# Designing a minibinder for the UPF0235 protein C15orf40 homolog

The target is the UPF0235 protein C15orf40 homolog from Endopterygota.

Target sequence: MYITNTYMRRFFQISSSVMSKSKSKKAAAPTTQSPAPNNDPIQADKNGNICIRILAKPGAKNNGITDISTEGVGVQIAAPPSEGEANAELVKYLSKVLQLRKSDVSLGKGSRSRNKIVMVSKGVTTMEAIKELIQKEIES

Starting binder sequence: SMEERMVEGFRRMIRSPERPTFIIKLNRLIEDMEEEKREEGHVSEDFMRFLMLLRKLRSFLVEGTPEALDEAAEVFREIYRMWMASQ

In silico complex, binder last:
Amino acid sequence: MYITNTYMRRFFQISSSVMSKSKSKKAAAPTTQSPAPNNDPIQADKNGNICIRILAKPGAKNNGITDISTEGVGVQIAAPPSEGEANAELVKYLSKVLQLRKSDVSLGKGSRSRNKIVMVSKGVTTMEAIKELIQKEIES
Amino acid sequence: SMEERMVEGFRRMIRSPERPTFIIKLNRLIEDMEEEKREEGHVSEDFMRFLMLLRKLRSFLVEGTPEALDEAAEVFREIYRMWMASQ
Repeated sequence: MYITNTYMRRFFQISSSVMSKSKSKKAAAPTTQSPAPNNDPIQADKNGNICIRILAKPGAKNNGITDISTEGVGVQIAAPPSEGEANAELVKYLSKVLQLRKSDVSLGKGSRSRNKIVMVSKGVTTMEAIKELIQKEIES
Repeated sequence: SMEERMVEGFRRMIRSPERPTFIIKLNRLIEDMEEEKREEGHVSEDFMRFLMLLRKLRSFLVEGTPEALDEAAEVFREIYRMWMASQ
């Protein structure tokens, strides 16, 4: 009971904090009527899973996200250019950036060489949340 | 009432641009609870019920349709009532 109440208190602290922000920042960004460009590197499939096209840059000293473009999300990977080692580090790194369990993040079909596809399980996050976290990582 | 104010505030927030931010924070809370469950090996029925409600809430928020967001507000109300019953 005590530990559950601690987590419930956190939930209401989070809720109150975010509700306060939404009140002062009402719809300043109208849901972008942004055109639906098919070249967005972050797209949902028909099942609700989210696919992220990655431009992988292995052999870096540190993990990092460099940019988001129509070509993909540029990711520096702190692993040798070995396919298996780079893949494992990419999935591990992105699961941390996206604040998801490793089981929610996987390497998708067609992921070879620099052009990787990372799959995110349906029902755990949104494309908007992913973009927000990626942008935050670029700016860190 | 305080319940109605909290639920109305939540309903407004989840229909605002802050919904993705809330999902991010919710995911961190859920992960912390999942880790607690793994480390303790045994957690209370209330713990599991609250965790289940959070996962349900997340699912509706991610779906994001008007109908799903109505359901999300009702899950929030249930969490609030669970909290009040435990005070």

All structures and binding effects described here are computed, not measured.

## The binder's second helix and its neighbours

The first candidate changes binder isoleucine 23 to threonine and arginine 28 to lysine. Computed binding goes down relative to the starting design, which remains the reference, the best design so far. Both original residues only graze the target, but Thr23 loses even that contact, and binder Asn27 loses its hydrogen bond to the backbone of target Val124. Either substitution could be responsible.

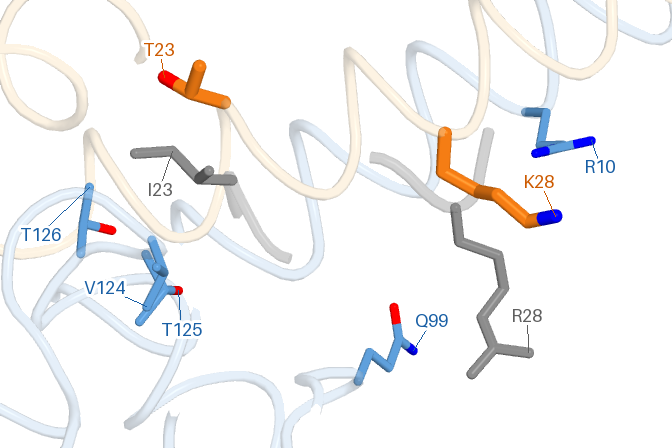
Isoleucine 23 to threonine and arginine 28 to lysine (old side chains gray, new orange), with target Arg10, Gln99 and Val124 to Thr126 in blue. These views use one predicted model apiece and draw its polar contacts as dashes; the description keeps to bonds found in a majority of the models.

Changing binder phenylalanine 22 to serine underperforms in silico. The ring lies against target Phe11, Ile14, Ser15 and Val18, whereas serine only brushes Val18. A small polar side chain probably leaves this largely hydrophobic helix face poorly covered.

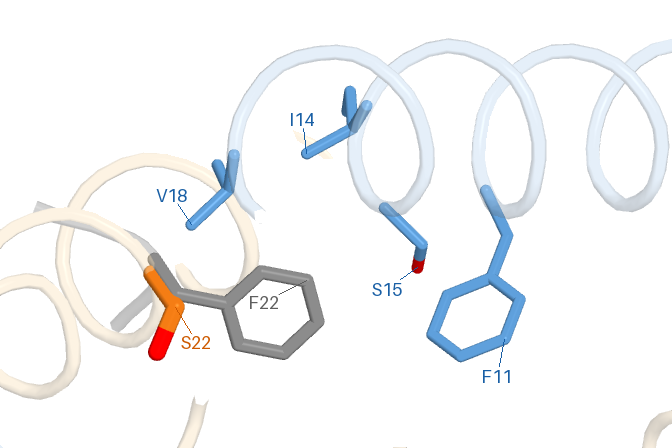
Phenylalanine 22 to serine, with target Phe11, Ile14, Ser15 and Val18.

Next, binder glutamate 35 to aspartate is paired with arginine 38 to glutamate, and computed binding goes up. Neither original residue holds a lasting contact, but both replacements form salt bridges with target Arg101. Placing two carboxylates by this positive side chain plausibly explains the gain, though their shares are unknown. Both substitutions enter the reference.

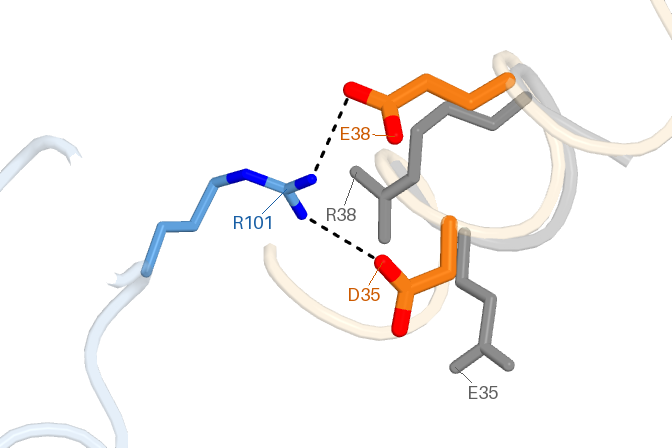
Glutamate 35 to aspartate and arginine 38 to glutamate, with target Arg101.

## Along the target's N-terminal helix

The combination of binder methionine 13 to phenylalanine and tyrosine 80 to phenylalanine is computed to be unfavorable. Phe13 keeps target Val18 and Met19 but loses Ser22, while position 80 still meets target Phe12. Binder Phe22 and Lys25 both lose target Val18. A rigid ring replacing flexible methionine may disturb these neighbours, but that substitution is not tested alone.

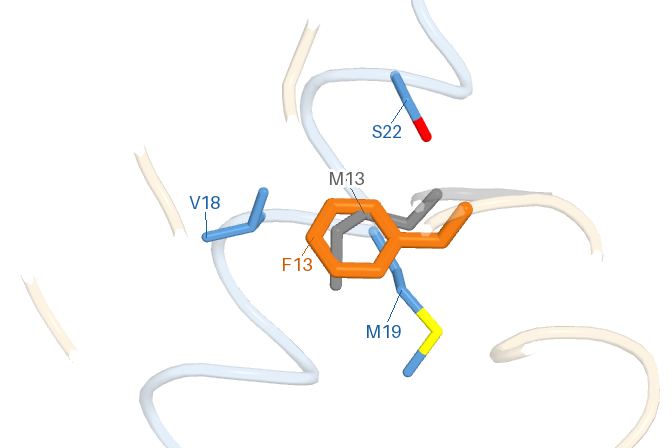
Methionine 13 to phenylalanine, with target Val18, Met19 and Ser22.

With binder leucine 26 to valine and phenylalanine 50 to methionine, computed binding is about unchanged, and the reference stays. The shorter Val26 no longer reaches target Phe11. Met50, on the third helix, retains target Met8 and Phe11 but gives up Tyr7. The lost contacts may be dispensable, or offset by new ones such as binder Asp46 against target Thr4.

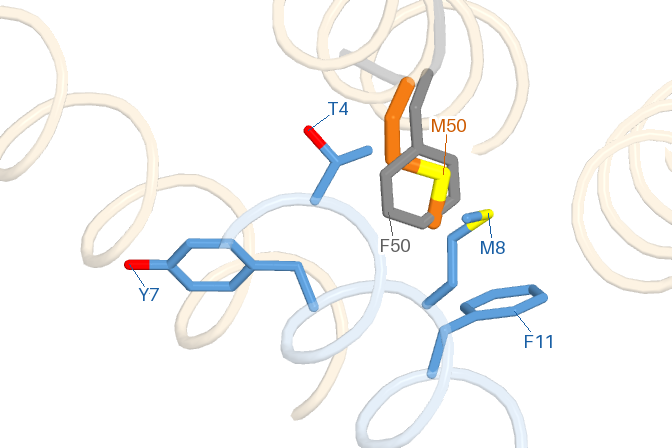
Phenylalanine 50 to methionine, with target Thr4, Tyr7, Met8 and Phe11.

A candidate carrying only binder leucine 26 to phenylalanine underperforms in silico. Position 26 still touches target Phe11, but binder Phe22 no longer does, and binder Lys25 loses target Val18. The larger ring seems to compete with its neighbours for space.

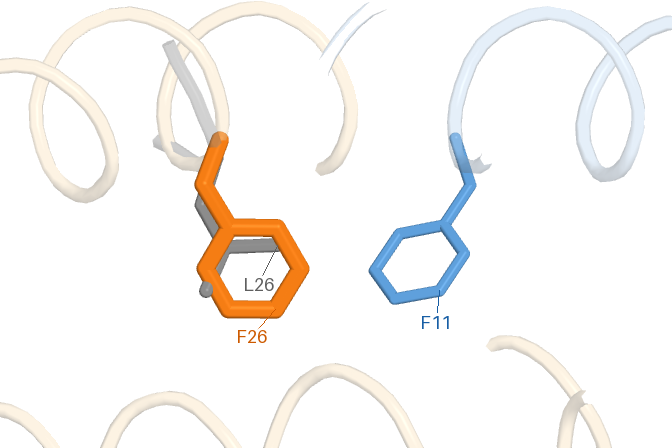
Leucine 26 to phenylalanine, with target Phe11.

Binder leucine 29 to tyrosine, together with arginine 58 to glutamine, sends computed binding sharply down. Both positions keep their packing partners and add hydrogen bonds to the target backbone, at Tyr7 and Val124 respectively. However, binder Phe22 loses target Ile14, binder Leu26 loses target Phe11, and binder Arg55 approaches the likewise positive target Arg101. Disturbed packing and repulsion may outweigh the added bonds.

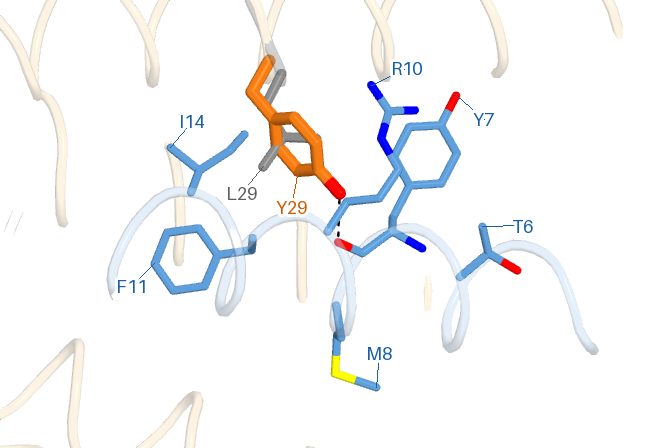
Leucine 29 to tyrosine, with target Tyr7, Arg10, Phe11 and Ile14.

Pairing binder arginine 15 to tyrosine with phenylalanine 50 to leucine is computed to be roughly neutral, and neither is kept. Position 15 has no stable target contact in either form. Leu50 holds target Tyr7 and Met8 and trades Phe11 for Thr4, again suggesting that this position needs no aromatic ring.

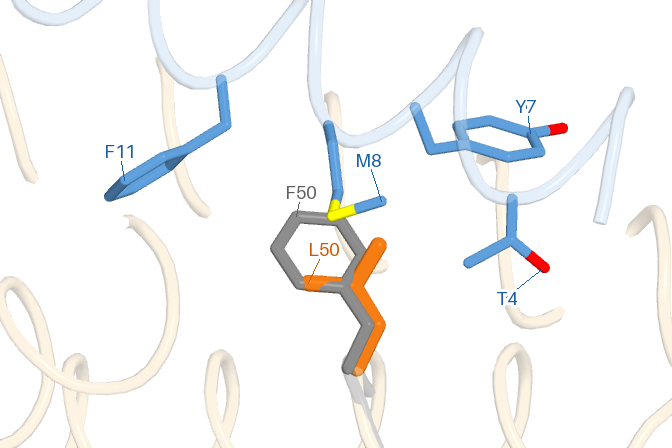
Phenylalanine 50 to leucine, with target Thr4, Tyr7, Met8 and Phe11.

The candidate with binder phenylalanine 50 to serine and methionine 82 to arginine outperforms the reference in silico and replaces it. Local contacts do not explain this: Ser50 keeps only target Met8, and Arg82, on the fourth helix, loses the methionine's contact with that residue. Elsewhere, binder Arg28 gains a hydrogen bond to target Gln99, and binder Glu31 gains one to the backbone of target Arg101, so the benefit may be indirect.

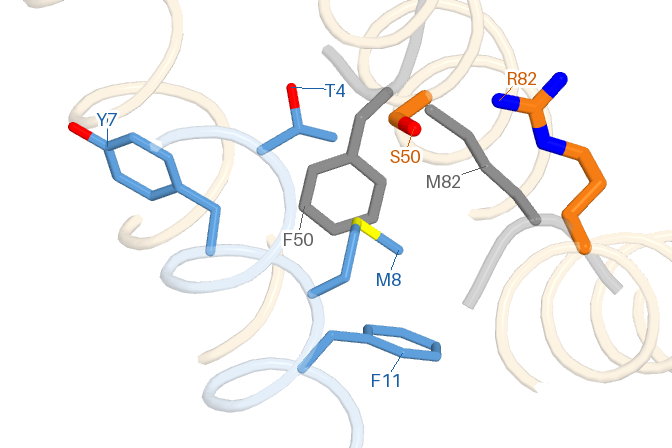
Phenylalanine 50 to serine and methionine 82 to arginine, with target Thr4, Tyr7, Met8 and Phe11.

## The target's loops and the Met8 patch

Computed binding falls steeply when binder aspartate 35 to alanine accompanies arginine 58 to glycine. Ala35 cannot form the salt bridge to target Arg101. Gly58 loses both the packing against target Val124 and a hydrogen bond to the backbone of target Gly123, and glycine may also loosen the third helix. Contacts with two loops disappear together, so their costs cannot be separated.

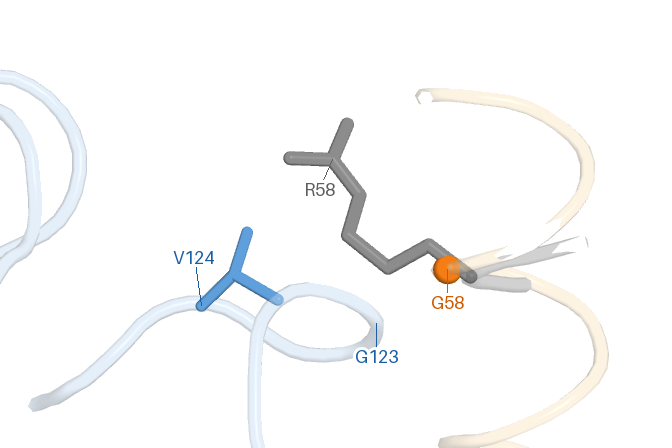
Arginine 58 to glycine, with target Gly123 and Val124.

On the binder's fourth helix, tryptophan 83 to phenylalanine is computed to be unfavorable. The smaller ring retains target Met8, Arg9 and Phe12 but misses Asn5. New hydrogen bonds from binder Ser86 and Gln87 apparently do not make up for tryptophan's broader surface.

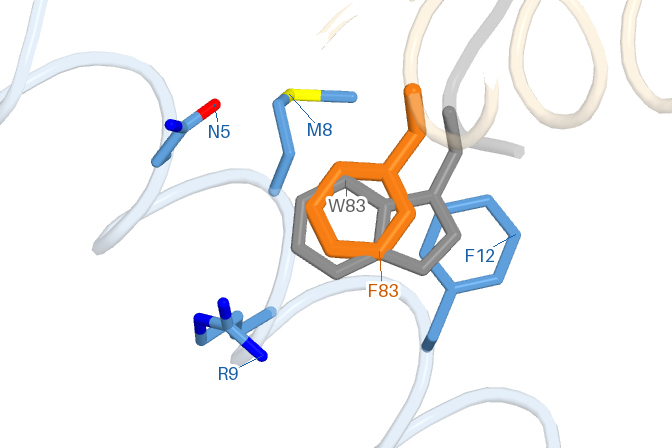
Tryptophan 83 to phenylalanine, with target Asn5, Met8, Arg9 and Phe12.

Combining binder asparagine 27 to serine with glutamate 31 to lysine underperforms by a wide margin in silico. Position 27 makes only glancing contact either way. Lys31 loses the glutamate's hydrogen bonds and packing with target Arg101, and the salt bridge from binder Asp35 also breaks. A positive charge near that arginine is a plausible cause, although the serine may contribute.

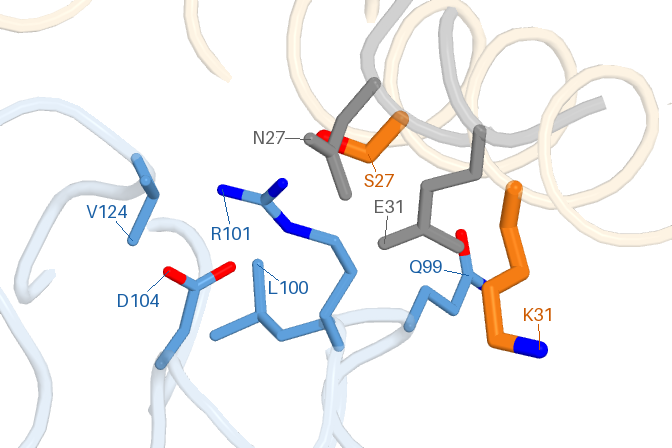
Asparagine 27 to serine and glutamate 31 to lysine, with target Gln99, Leu100, Arg101, Asp104 and Val124.

After the single binder substitution glutamate 34 to aspartate, computed binding goes down. Asp34 preserves the salt bridge to target Arg101 and adds packing against it, but binder Glu31 loses its hydrogen bonds and packing there. The shorter acid may hold the arginine in a position that suits the rest of the helix less well.

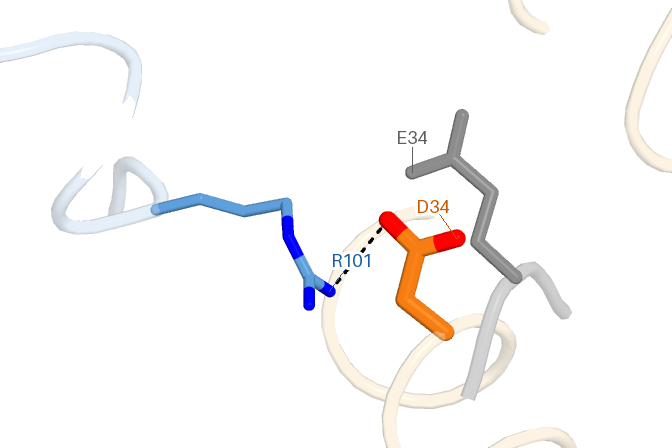
Glutamate 34 to aspartate, with target Arg101.

Binder aspartate 35 to tyrosine is computed to be strongly unfavorable. The salt bridge to target Arg101 disappears, and tyrosine finds no lasting partner. Binder Arg28 and Glu31 also lose their hydrogen bonds to this loop. Since only position 35 changes, the result suggests that its acid supports the surrounding polar network.

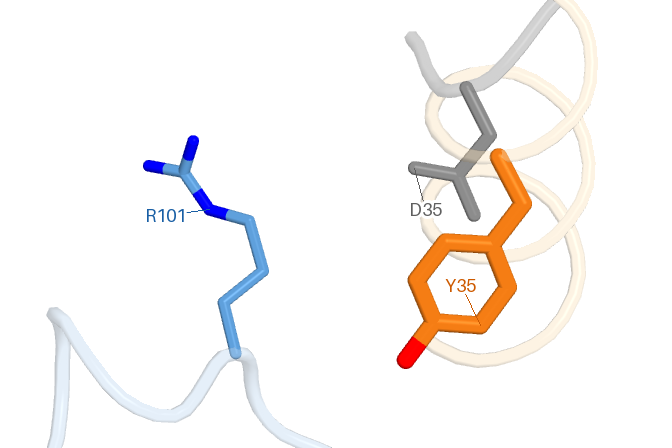
Aspartate 35 to tyrosine, with target Arg101.

With binder glutamate 31 to asparagine, computed binding goes up, and the candidate becomes the reference. Asn31 retains packing and a backbone hydrogen bond with target Arg101, and bonds to the backbone of target Gln99. The neutral amide also removes a negative charge near target Asp104, probably easing repulsion. Farther away, binder Thr21 and Asn27 regain hydrogen bonds to target Glu132 and Val124, although binder Glu34 loses its salt bridge.

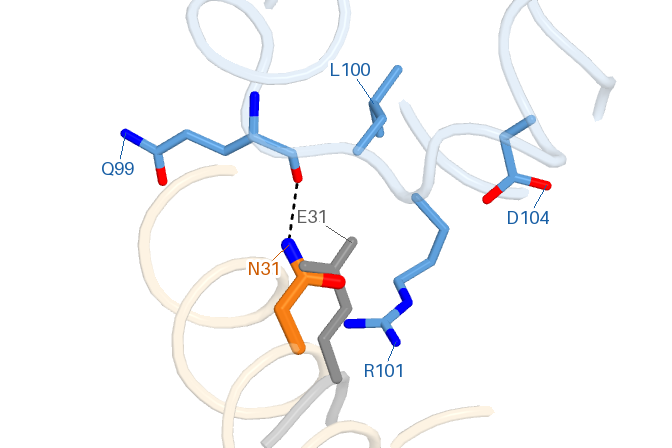
Glutamate 31 to asparagine, with target Gln99, Leu100, Arg101 and Asp104.

Changing binder leucine 54 to phenylalanine leaves computed binding essentially level, so leucine stays. Both side chains rest against target Met8 and Phe11 from the third helix, and the extra bulk reaches no new partner.

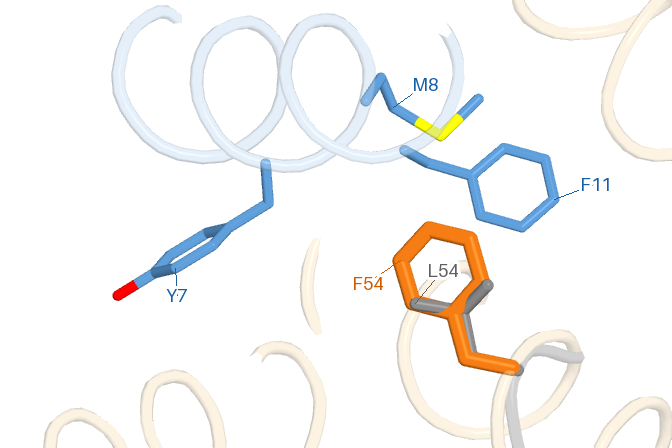
Leucine 54 to phenylalanine, with target Tyr7, Met8 and Phe11.

## The interface as a whole

The best design overall carries Asn31, Asp35, Glu38, Ser50 and Arg82, and its predicted binding is far better than that of the start.

Final binder sequence: SMEERMVEGFRRMIRSPERPTFIIKLNRLINDMEDEKEEEGHVSEDFMRSLMLLRKLRSFLVEGTPEALDEAAEVFREIYRRWMASQ

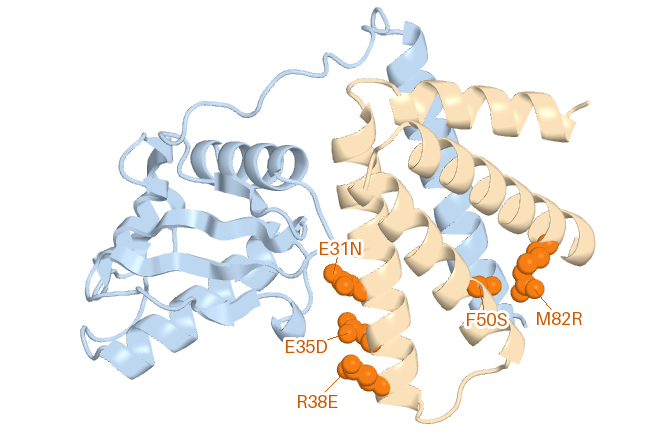
The final complex, with the target pale blue, the binder pale orange and side chains that differ from the start as orange spheres.

Along the target's N-terminal helix, the predictions favor large aromatic side chains at binder positions 22 and 83, with phenylalanine covering target Phe11 and Val18 and tryptophan spanning target Asn5 to Phe12. Extra bulk elsewhere is unfavorable at binder position 26 and neutral at 54. Position 50 accepts smaller residues, at least in the pairs tried. Binder Leu29 and Arg58 seem worth retaining, though that evidence also comes from paired substitutions.

At the target's Arg101 loop, the predictions favor acids at binder positions 35 and 38, with the clearest support for Asp35, along with a neutral hydrogen-bonding amide at 31 and glutamate over aspartate at 34. They argue against removing the acid at 35, probably against a positive charge at 31, and against gaining a local contact at the expense of neighbouring ones.